Engineer: The target is the gp18 domain-containing baseplate plug protein of cyanophage Pam3: MATTFYEVPLSGAPQTFSASINGTTYNLRFTYQNVDQGGWVLDIADASGNAIVQGIPLVTGADLLAQYGYLGLGAGLFVTTDGDPDAVPTFDNLGTTSHLYVAITT

The starting nanobody, numbered sequentially, is: DVQLVESGGGLVQAGGSLRLSCAASGFTFSNNAMYWGRQAPGKGREWVSGIQNDGKRKAYASSVKGRFTISRDNAKNTLYLQMNNLKPEDTALYYCVKTKTDTNILVFGLADLDYWGQGTQVTVSS

This is the structural model for those sequences.
């Protein structure tokens, strides 16, 4: 049993794009919440645009999908930040020094 | 008929570099995301890297990130993989890879990666 980590290429701006994970296409929307405890937020929709999960904060230290196993996505999501593994992504560093990984266990 | 022909493999010492090429034909190359995969002796196939059609979105398996660079030249219908700081663990048959349908959606994982070329052997000695 092996887990492969795939870096999701992100630009440093709010964005929406489609990705196929384990053979299923999802629409991924990244937005930034500019509030006191704000940060990057991920929404996941199916290929038709129907919401699956909304409001996932991009934080380090845990699988972002840990509580959503019942949805059957078949993958984990992890965030890292270069130099400080506990730092959450900032507005300026998403896709450069902070990174999102898809984890697929086969 | 989709044709994917890899070249540029060889024997190299650890720490060395190689540049792989893939000549693609039989489909509209500039409409497709493209991938590199590999298969080490006695192991299953492994997704290595993917690139969207305009070359802007590039994705890497964590095991190769920072060492490998995927690129493409749409005018020449050619996909490239620059491999630096090679390790013995990189020894494998390397494949140029495409989804069955024409799409620019990046695929993570091996599902839907249906066209694999003949491969080019990379052997990294210690």
């Amino acid at each position: 049993m092996a887990t492969t980590f795939y870096e999701v290429p992100l630009s440093g701006a709010p964005q929406t794009f489609s990705a196929s994970i384990n053979g299923t296409t999802y629409n991924l929307r990244f937005t930034y919440q500019n509030v006191d405890q704000g940060g990057w937020v991920l929404d996941i929709a199916d290929a038709s645009g129907n919401a699956i999960v909304q409001g996932i904060p991009l934080v380090t230290g845990a699988d972002l999908l840990a509580q959503y196993g019942y949805l059957g996505l078949g993958a984990g999501l992890f965030v890292t930040t270069d130099g400080d593994p506990d730092a959450v992504p900032t507005f300026d560093n998403l896709g450069t020094t902070s990174h999102l990984y898809v984890a697929i266990t086969t | 008929d989709v044709q994917l022909v890899e070249s540029g493999g060889g024997l190299v010492q650890a720490g060395g570099s190689l540049r792989l090429s893939c000549a693609a034909s039989g489909f509209t190359f500039s409409n497709n995301a493209m991938y590199w995969g590999r298969q080490a002796p006695g192991k299953g196939r492994e997704w290595v890297s993917g690139i969207q059609n305009d070359g802007k979105r590039k994705a890497y398996a964590s095991s190769v990130k920072g060492r490998f660079t995927i690129s493409r030249d749409n005018a020449k219908n050619t996909l490239y993989l620059q491999m630096n700081n090679l390790k013995p663990e990189d020894t494998a048959l390397y494949y140029c890879v495409k989804t069955k349908t024409d799409t620019n959606i990046l695929v993570f994982g091996l599902a839907d990666l249906d066209y694999w070329g003949q491969g080019t052997q990379v052997t990294v000695s210690s």

How does it sit?

Analyst: Its CDR2 and neighbouring framework lie along target residues Phe5 to Pro9, while CDR3 follows target Ser18 to Asn22, both forming backbone hydrogen bonds. All structures and outcomes here are model predictions, untested by experiment. The best design so far serves as the reference.

Engineer: In CDR3, Phe108 touches target Tyr6, Val8, Pro9 and Ala19, with backbone bonds to Ser20 and Asn22. What does p.Phe108Ile do to binding?

Analyst: It weakens predicted binding. Isoleucine keeps target Tyr6 and Ser20 and gains Val102 but loses the rest, probably because it spans less surface.

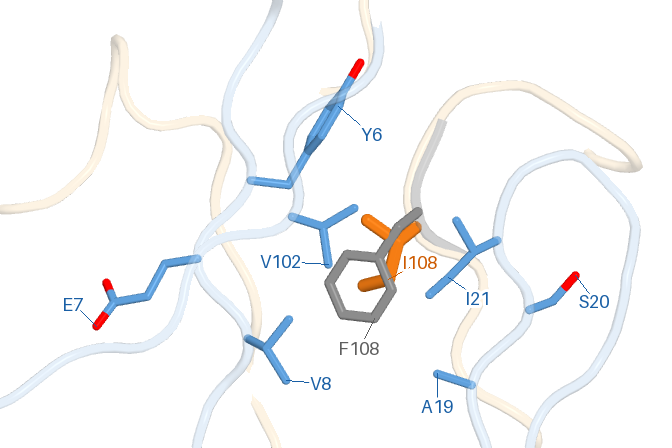
The p.Phe108Ile edit near target Tyr6 and Val102, with the old side chain gray, the new orange and target residues blue. Each close-up shows one of several predicted models, with close polar atoms joined by dashes; some don't hold up in repeat predictions, and the text doesn't count them.

Engineer: In CDR2, Ala59 rests on target Pro9. If p.Ala59Pro accompanies p.Phe108Ile, is the binder stronger or weaker?

Analyst: Stronger, as modelled, making this the reference. Both new residues reach target Val8, though binder Val107 loosens from target Ser20. Since isoleucine alone loses, proline makes the difference, perhaps by adding nonpolar contact and stiffening the backbone.

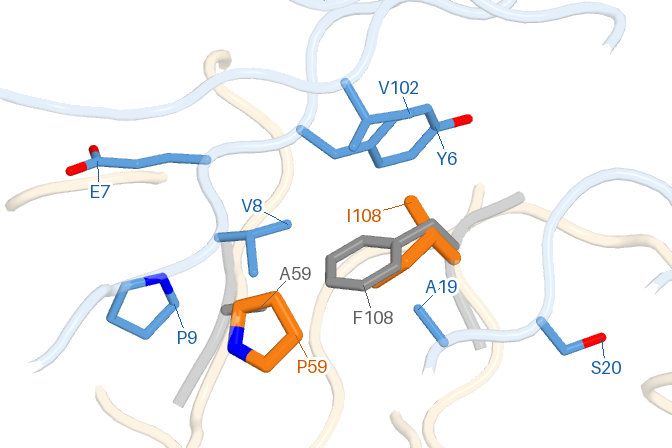
The p.Ala59Pro and p.Phe108Ile edits near target Val8 and Pro9.

Engineer: Ile108 now sits against target Tyr6, Val8 and Val102. Summarise the consequence of p.Ile108Asn.

Analyst: Greatly reduced predicted binding, with no reliable placement on the target. An amide probably suits this hydrophobic patch poorly.

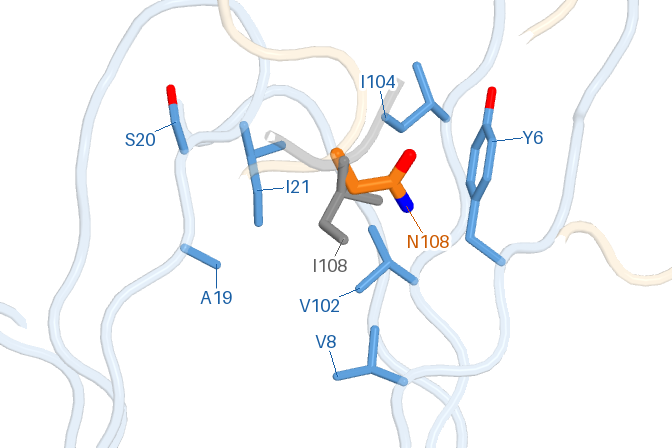
The p.Ile108Asn variant overlaid on the earlier pose, near target Tyr6, Val8 and Val102.

Engineer: Pro59 contacts target Val8 and Pro9, and Val107 grazes target Ser20. How would you describe the impact of p.Pro59Phe with p.Val107Ser?

Analyst: Negative, the model suggests. Both positions keep their partners, so contacts don't explain the drop, and neither edit can be singled out.

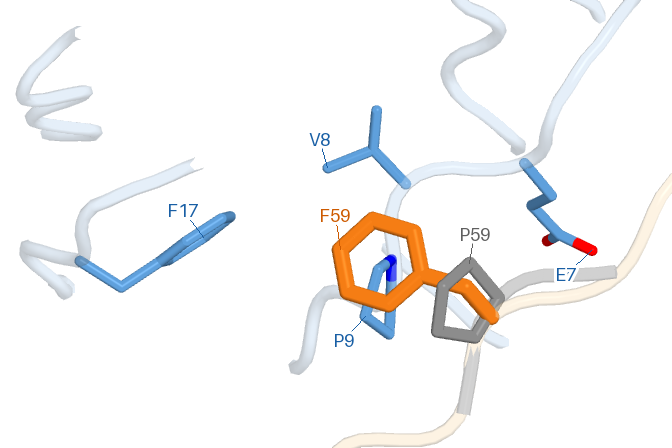
The p.Pro59Phe edit near target Val8 and Pro9.

Engineer: Beside Ile108 and its hydrophobic patch, Gly109 brushes target Tyr6 and Ile104. What do p.Ile108Thr and p.Gly109Thr do together?

Analyst: They sharply weaken predicted binding, leaving the pose uncertain. Threonine may be too polar at 108, too bulky at 109, or both.

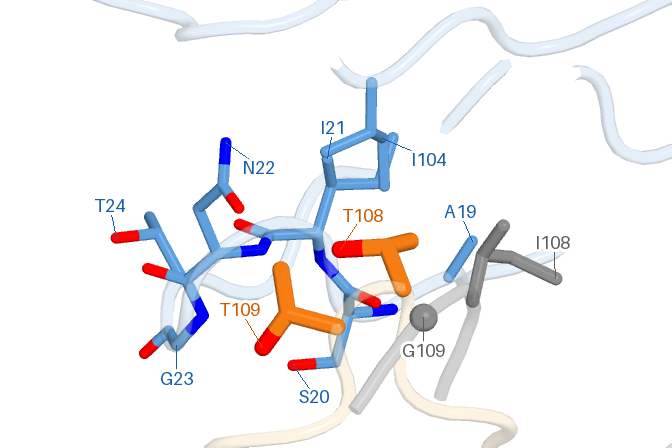
The p.Ile108Thr and p.Gly109Thr variant overlaid on the earlier pose, near target Ser20 and Ile104.

Engineer: If p.Pro59Asn replaces the ring against target Val8 and Pro9, is the binder stronger or weaker?

Analyst: Weaker, by prediction. Asparagine bonds to the backbone of target Glu7 but leaves Val8, and binder Tyr60 and Ser62 lose their backbone bonds to target Glu7 and Phe5. That loss probably outweighs the scattered new contacts.

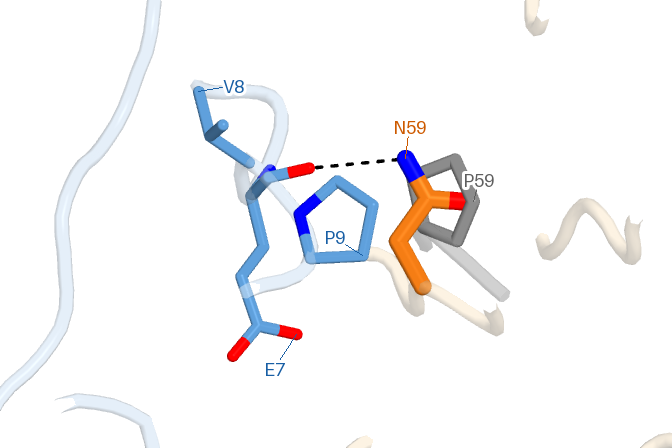
The p.Pro59Asn edit near target Glu7, Val8 and Pro9.

Engineer: Arg57 hydrogen-bonds to target Gln15 and the Pro9 backbone, and leans on Phe17. Leu106 pairs its backbone with target Ser20. Summarise p.Arg57His with p.Leu106Pro.

Analyst: Much reduced binding is expected. Histidine only touches target Pro9, while proline keeps the Ser20 bond and adds Ser18 and Ala19. Losing arginine's long reach and hydrogen bonds is a plausible cause, though the edits aren't separated.

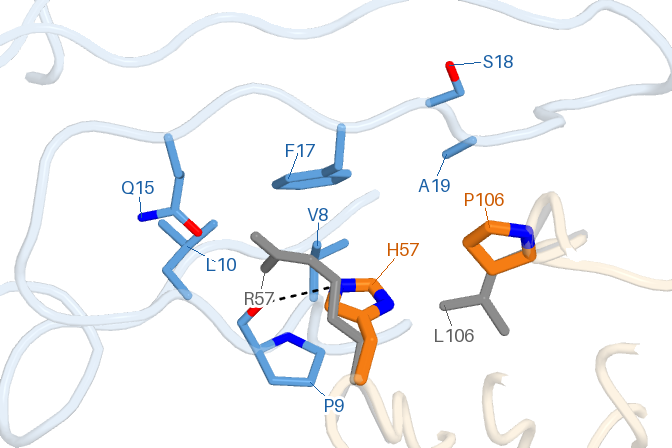
The p.Arg57His and p.Leu106Pro edits near target Pro9, Gln15 and Ser18.

Engineer: Ile105 covers target Ser18, Ala19 and Thr25, and Ile108 covers target Tyr6, Val8 and Val102. What is the impact of p.Ile105Leu with p.Ile108Leu?

Analyst: Strongly negative, most likely. Leu105 adds target Ser20, but Leu108 loses target Tyr6 and Val8. This hints that shape matters at 108 alongside hydrophobicity, although either edit could contribute.

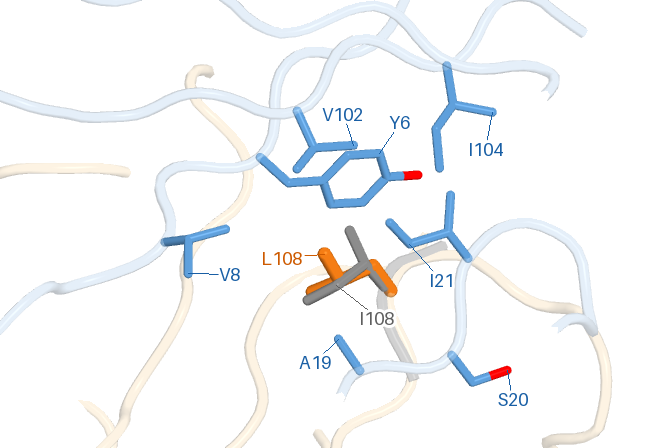
The p.Ile108Leu edit near target Tyr6, Val8 and Val102.

Engineer: Pro59 meets target Val8 and Pro9, and Ile105 reaches target Thr25. What does p.Pro59Ala with p.Ile105Thr do?

Analyst: It weakens modelled binding. Alanine only skims target Glu7 and Pro9, and threonine trades target Thr25 for Ser20. Both offer less nonpolar surface, which may explain it.

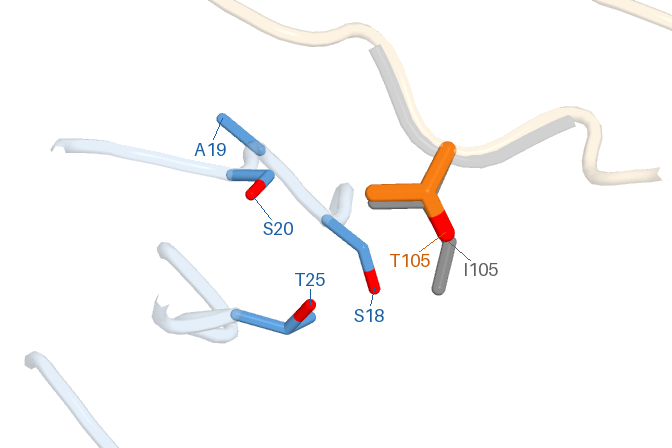
The p.Ile105Thr edit near target Ser18, Ser20 and Thr25.

Engineer: Val107 makes only faint contact with target Ser20. Would p.Val107Asn give a stronger or weaker binder?

Analyst: Far weaker, in the prediction. Asparagine touches target Ser20 more fully, so contacts don't account for it. Valine's preference for an extended backbone might help neighbouring binder residues 106 and 108 pair with the target.

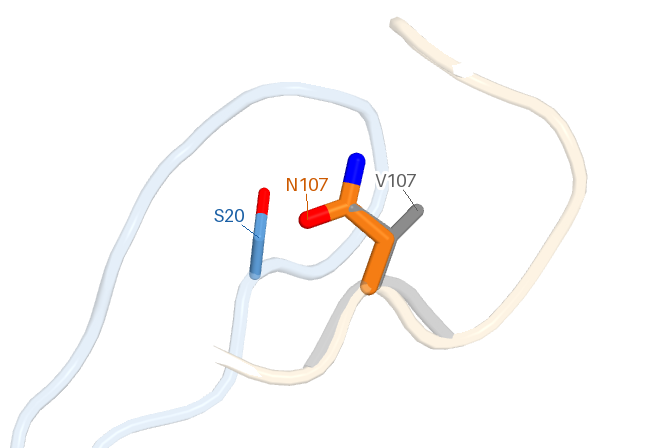
The p.Val107Asn edit beside target Ser20.

Engineer: In CDR2, Lys58 grazes target Pro9. Summarise the consequence of p.Lys58Phe.

Analyst: Sharply reduced predicted binding, although phenylalanine settles against target Pro9. The contacts offer no explanation; a bulky ring may disturb the loop.

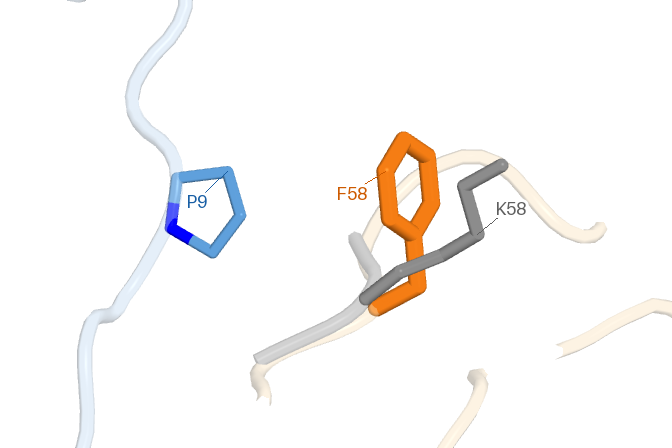
The p.Lys58Phe edit beside target Pro9.

Engineer: Ile105 lies on target Ser18, Ala19 and Thr25, and Leu106 bonds to the target's Ser20 backbone. How would you describe p.Ile105Gln with p.Leu106Tyr?

Analyst: Negative, most likely. Glutamine hydrogen-bonds to target Ser18 but loses Thr25. Tyrosine reaches target Pro9 and Phe17, while binder Arg57 leaves Phe17, Pro59 leaves Val8, and Tyr60 loses its backbone pairing with Glu7. The ring may be crowding CDR2.

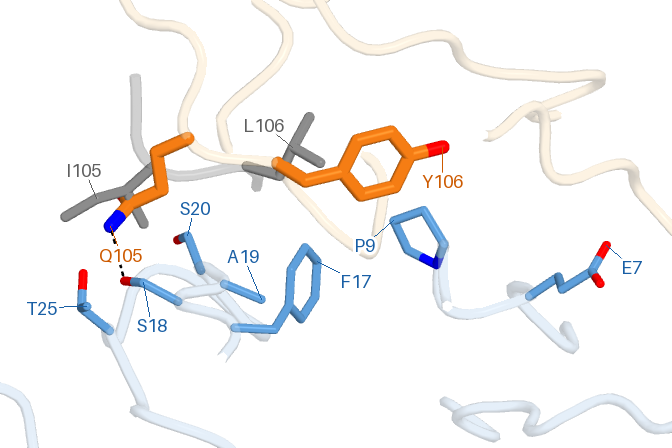
The p.Ile105Gln and p.Leu106Tyr edits near target Pro9, Phe17 and Ser18.

Engineer: With Lys58 just reaching target Pro9 and Leu106 bonded to target Ser20, what does p.Lys58Asp with p.Leu106Tyr do?

Analyst: It weakens predicted binding. Aspartate makes no lasting contact. Tyrosine touches target Pro9 and adds a backbone bond to Ser18, but the same three losses recur at binder Arg57, Pro59 and Tyr60. That points to tyrosine without clearing aspartate.

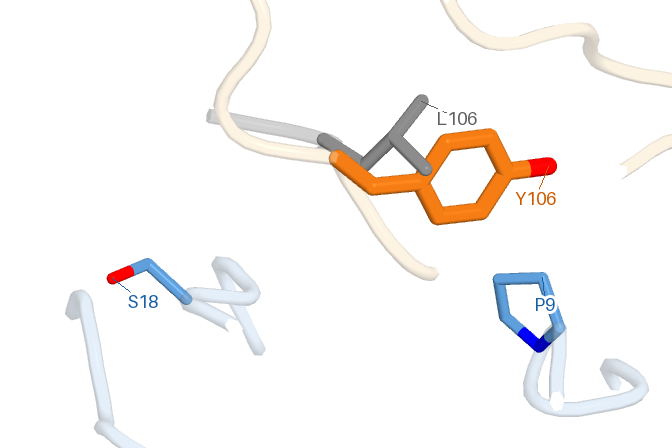
The p.Leu106Tyr edit near target Pro9 and Ser18.

Engineer: If p.Lys58Ser replaces that lysine at the edge of target Pro9, is the result stronger or weaker?

Analyst: Stronger, as computed, and it becomes the reference. Serine still only brushes target Pro9, but binder Arg57 now rests against it. A small, neutral neighbour may let arginine settle.

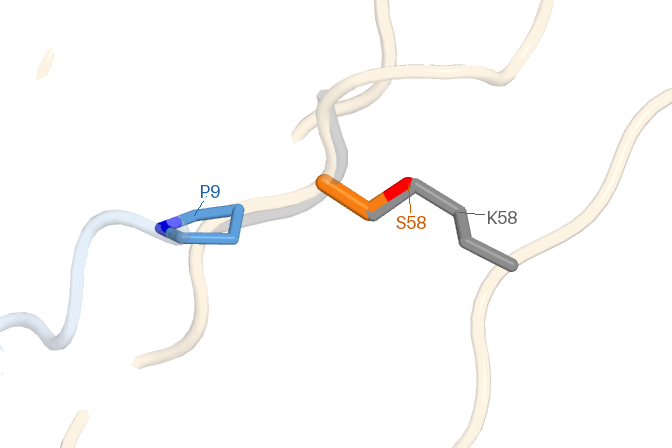
The p.Lys58Ser edit beside target Pro9.

Engineer: Lys56 in CDR2 has no stable target contact, and Asp112 in CDR3 skims target Ser20 and Gly23. Summarise p.Lys56Gly with p.Asp112Gly.

Analyst: Enhanced predicted binding, so both edits join the reference. Neither glycine holds a target contact, and binder Arg57 gives up its added contact with target Pro9. Contacts don't explain the gain; removing charges or freeing the loops might, but neither edit is isolated.

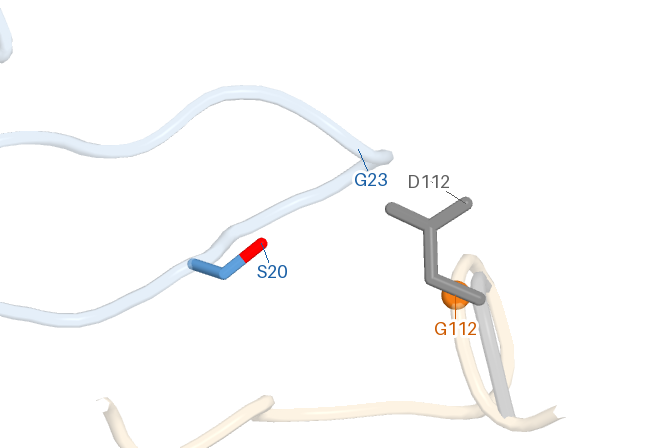
The p.Asp112Gly edit near target Ser20 and Gly23.

Engineer: Ile108 still meets target Tyr6, Val8 and Val102. What is the impact of p.Ile108Ala?

Analyst: Strongly negative, as modelled, with no dependable pose. A methyl group is probably too small to cover the patch.

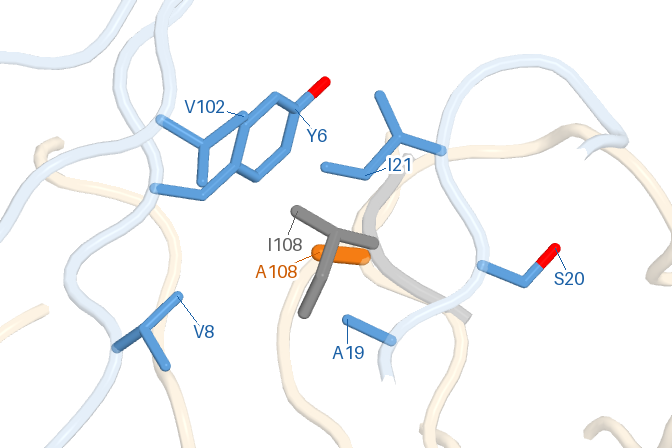
The p.Ile108Ala variant overlaid on the earlier pose, near target Tyr6, Val8 and Val102.

Engineer: Which design comes out best?

Analyst: The reference carrying p.Lys56Gly, p.Lys58Ser, p.Ala59Pro, p.Phe108Ile and p.Asp112Gly. It is predicted to bind far better than the start, with a confidently modelled interface.

Its sequence is: DVQLVESGGGLVQAGGSLRLSCAASGFTFSNNAMYWGRQAPGKGREWVSGIQNDGGRSPYASSVKGRFTISRDNAKNTLYLQMNNLKPEDTALYYCVKTKTDTNILVIGLAGLDYWGQGTQVTVSS

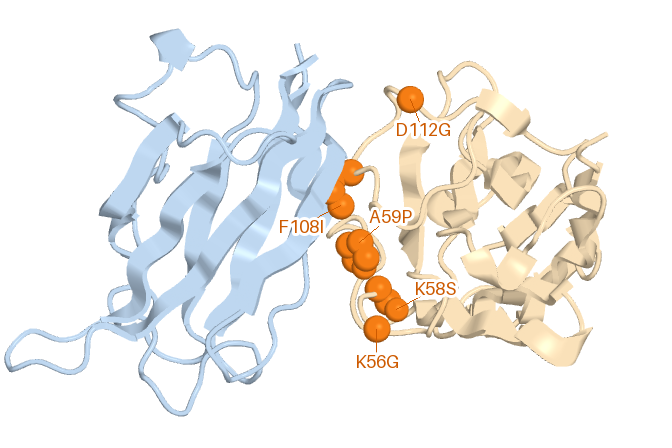
The final complex, with the target pale blue, the binder pale orange and side chains differing from the start as orange spheres.

Engineer: What does this target want from a binder?

Analyst: The predictions favor backbone pairing along two stretches: binder Tyr60 and Ser62 with target Glu7 and Phe5, and binder Leu106 and Ile108 with target Ser20. Position 108 needs a sizeable hydrophobic side chain against target Tyr6 and Val8, with isoleucine working alongside proline at 59. Arg57 supplies hydrogen bonds to target Pro9 and Gln15, Ile105 covers target Ser18, Ala19 and Thr25, and Trp47 rests on target Tyr6.

At the margins, the predictions favor serine at 58, valine at 107, and glycines at 56 and 112 as a pair. They disfavor small or polar residues at 108, phenylalanine at 58, asparagine at 59 or 107 and, less certainly, tyrosine at 106. Across these rounds, a new contact that comes at the cost of the backbone pairing is a poor trade.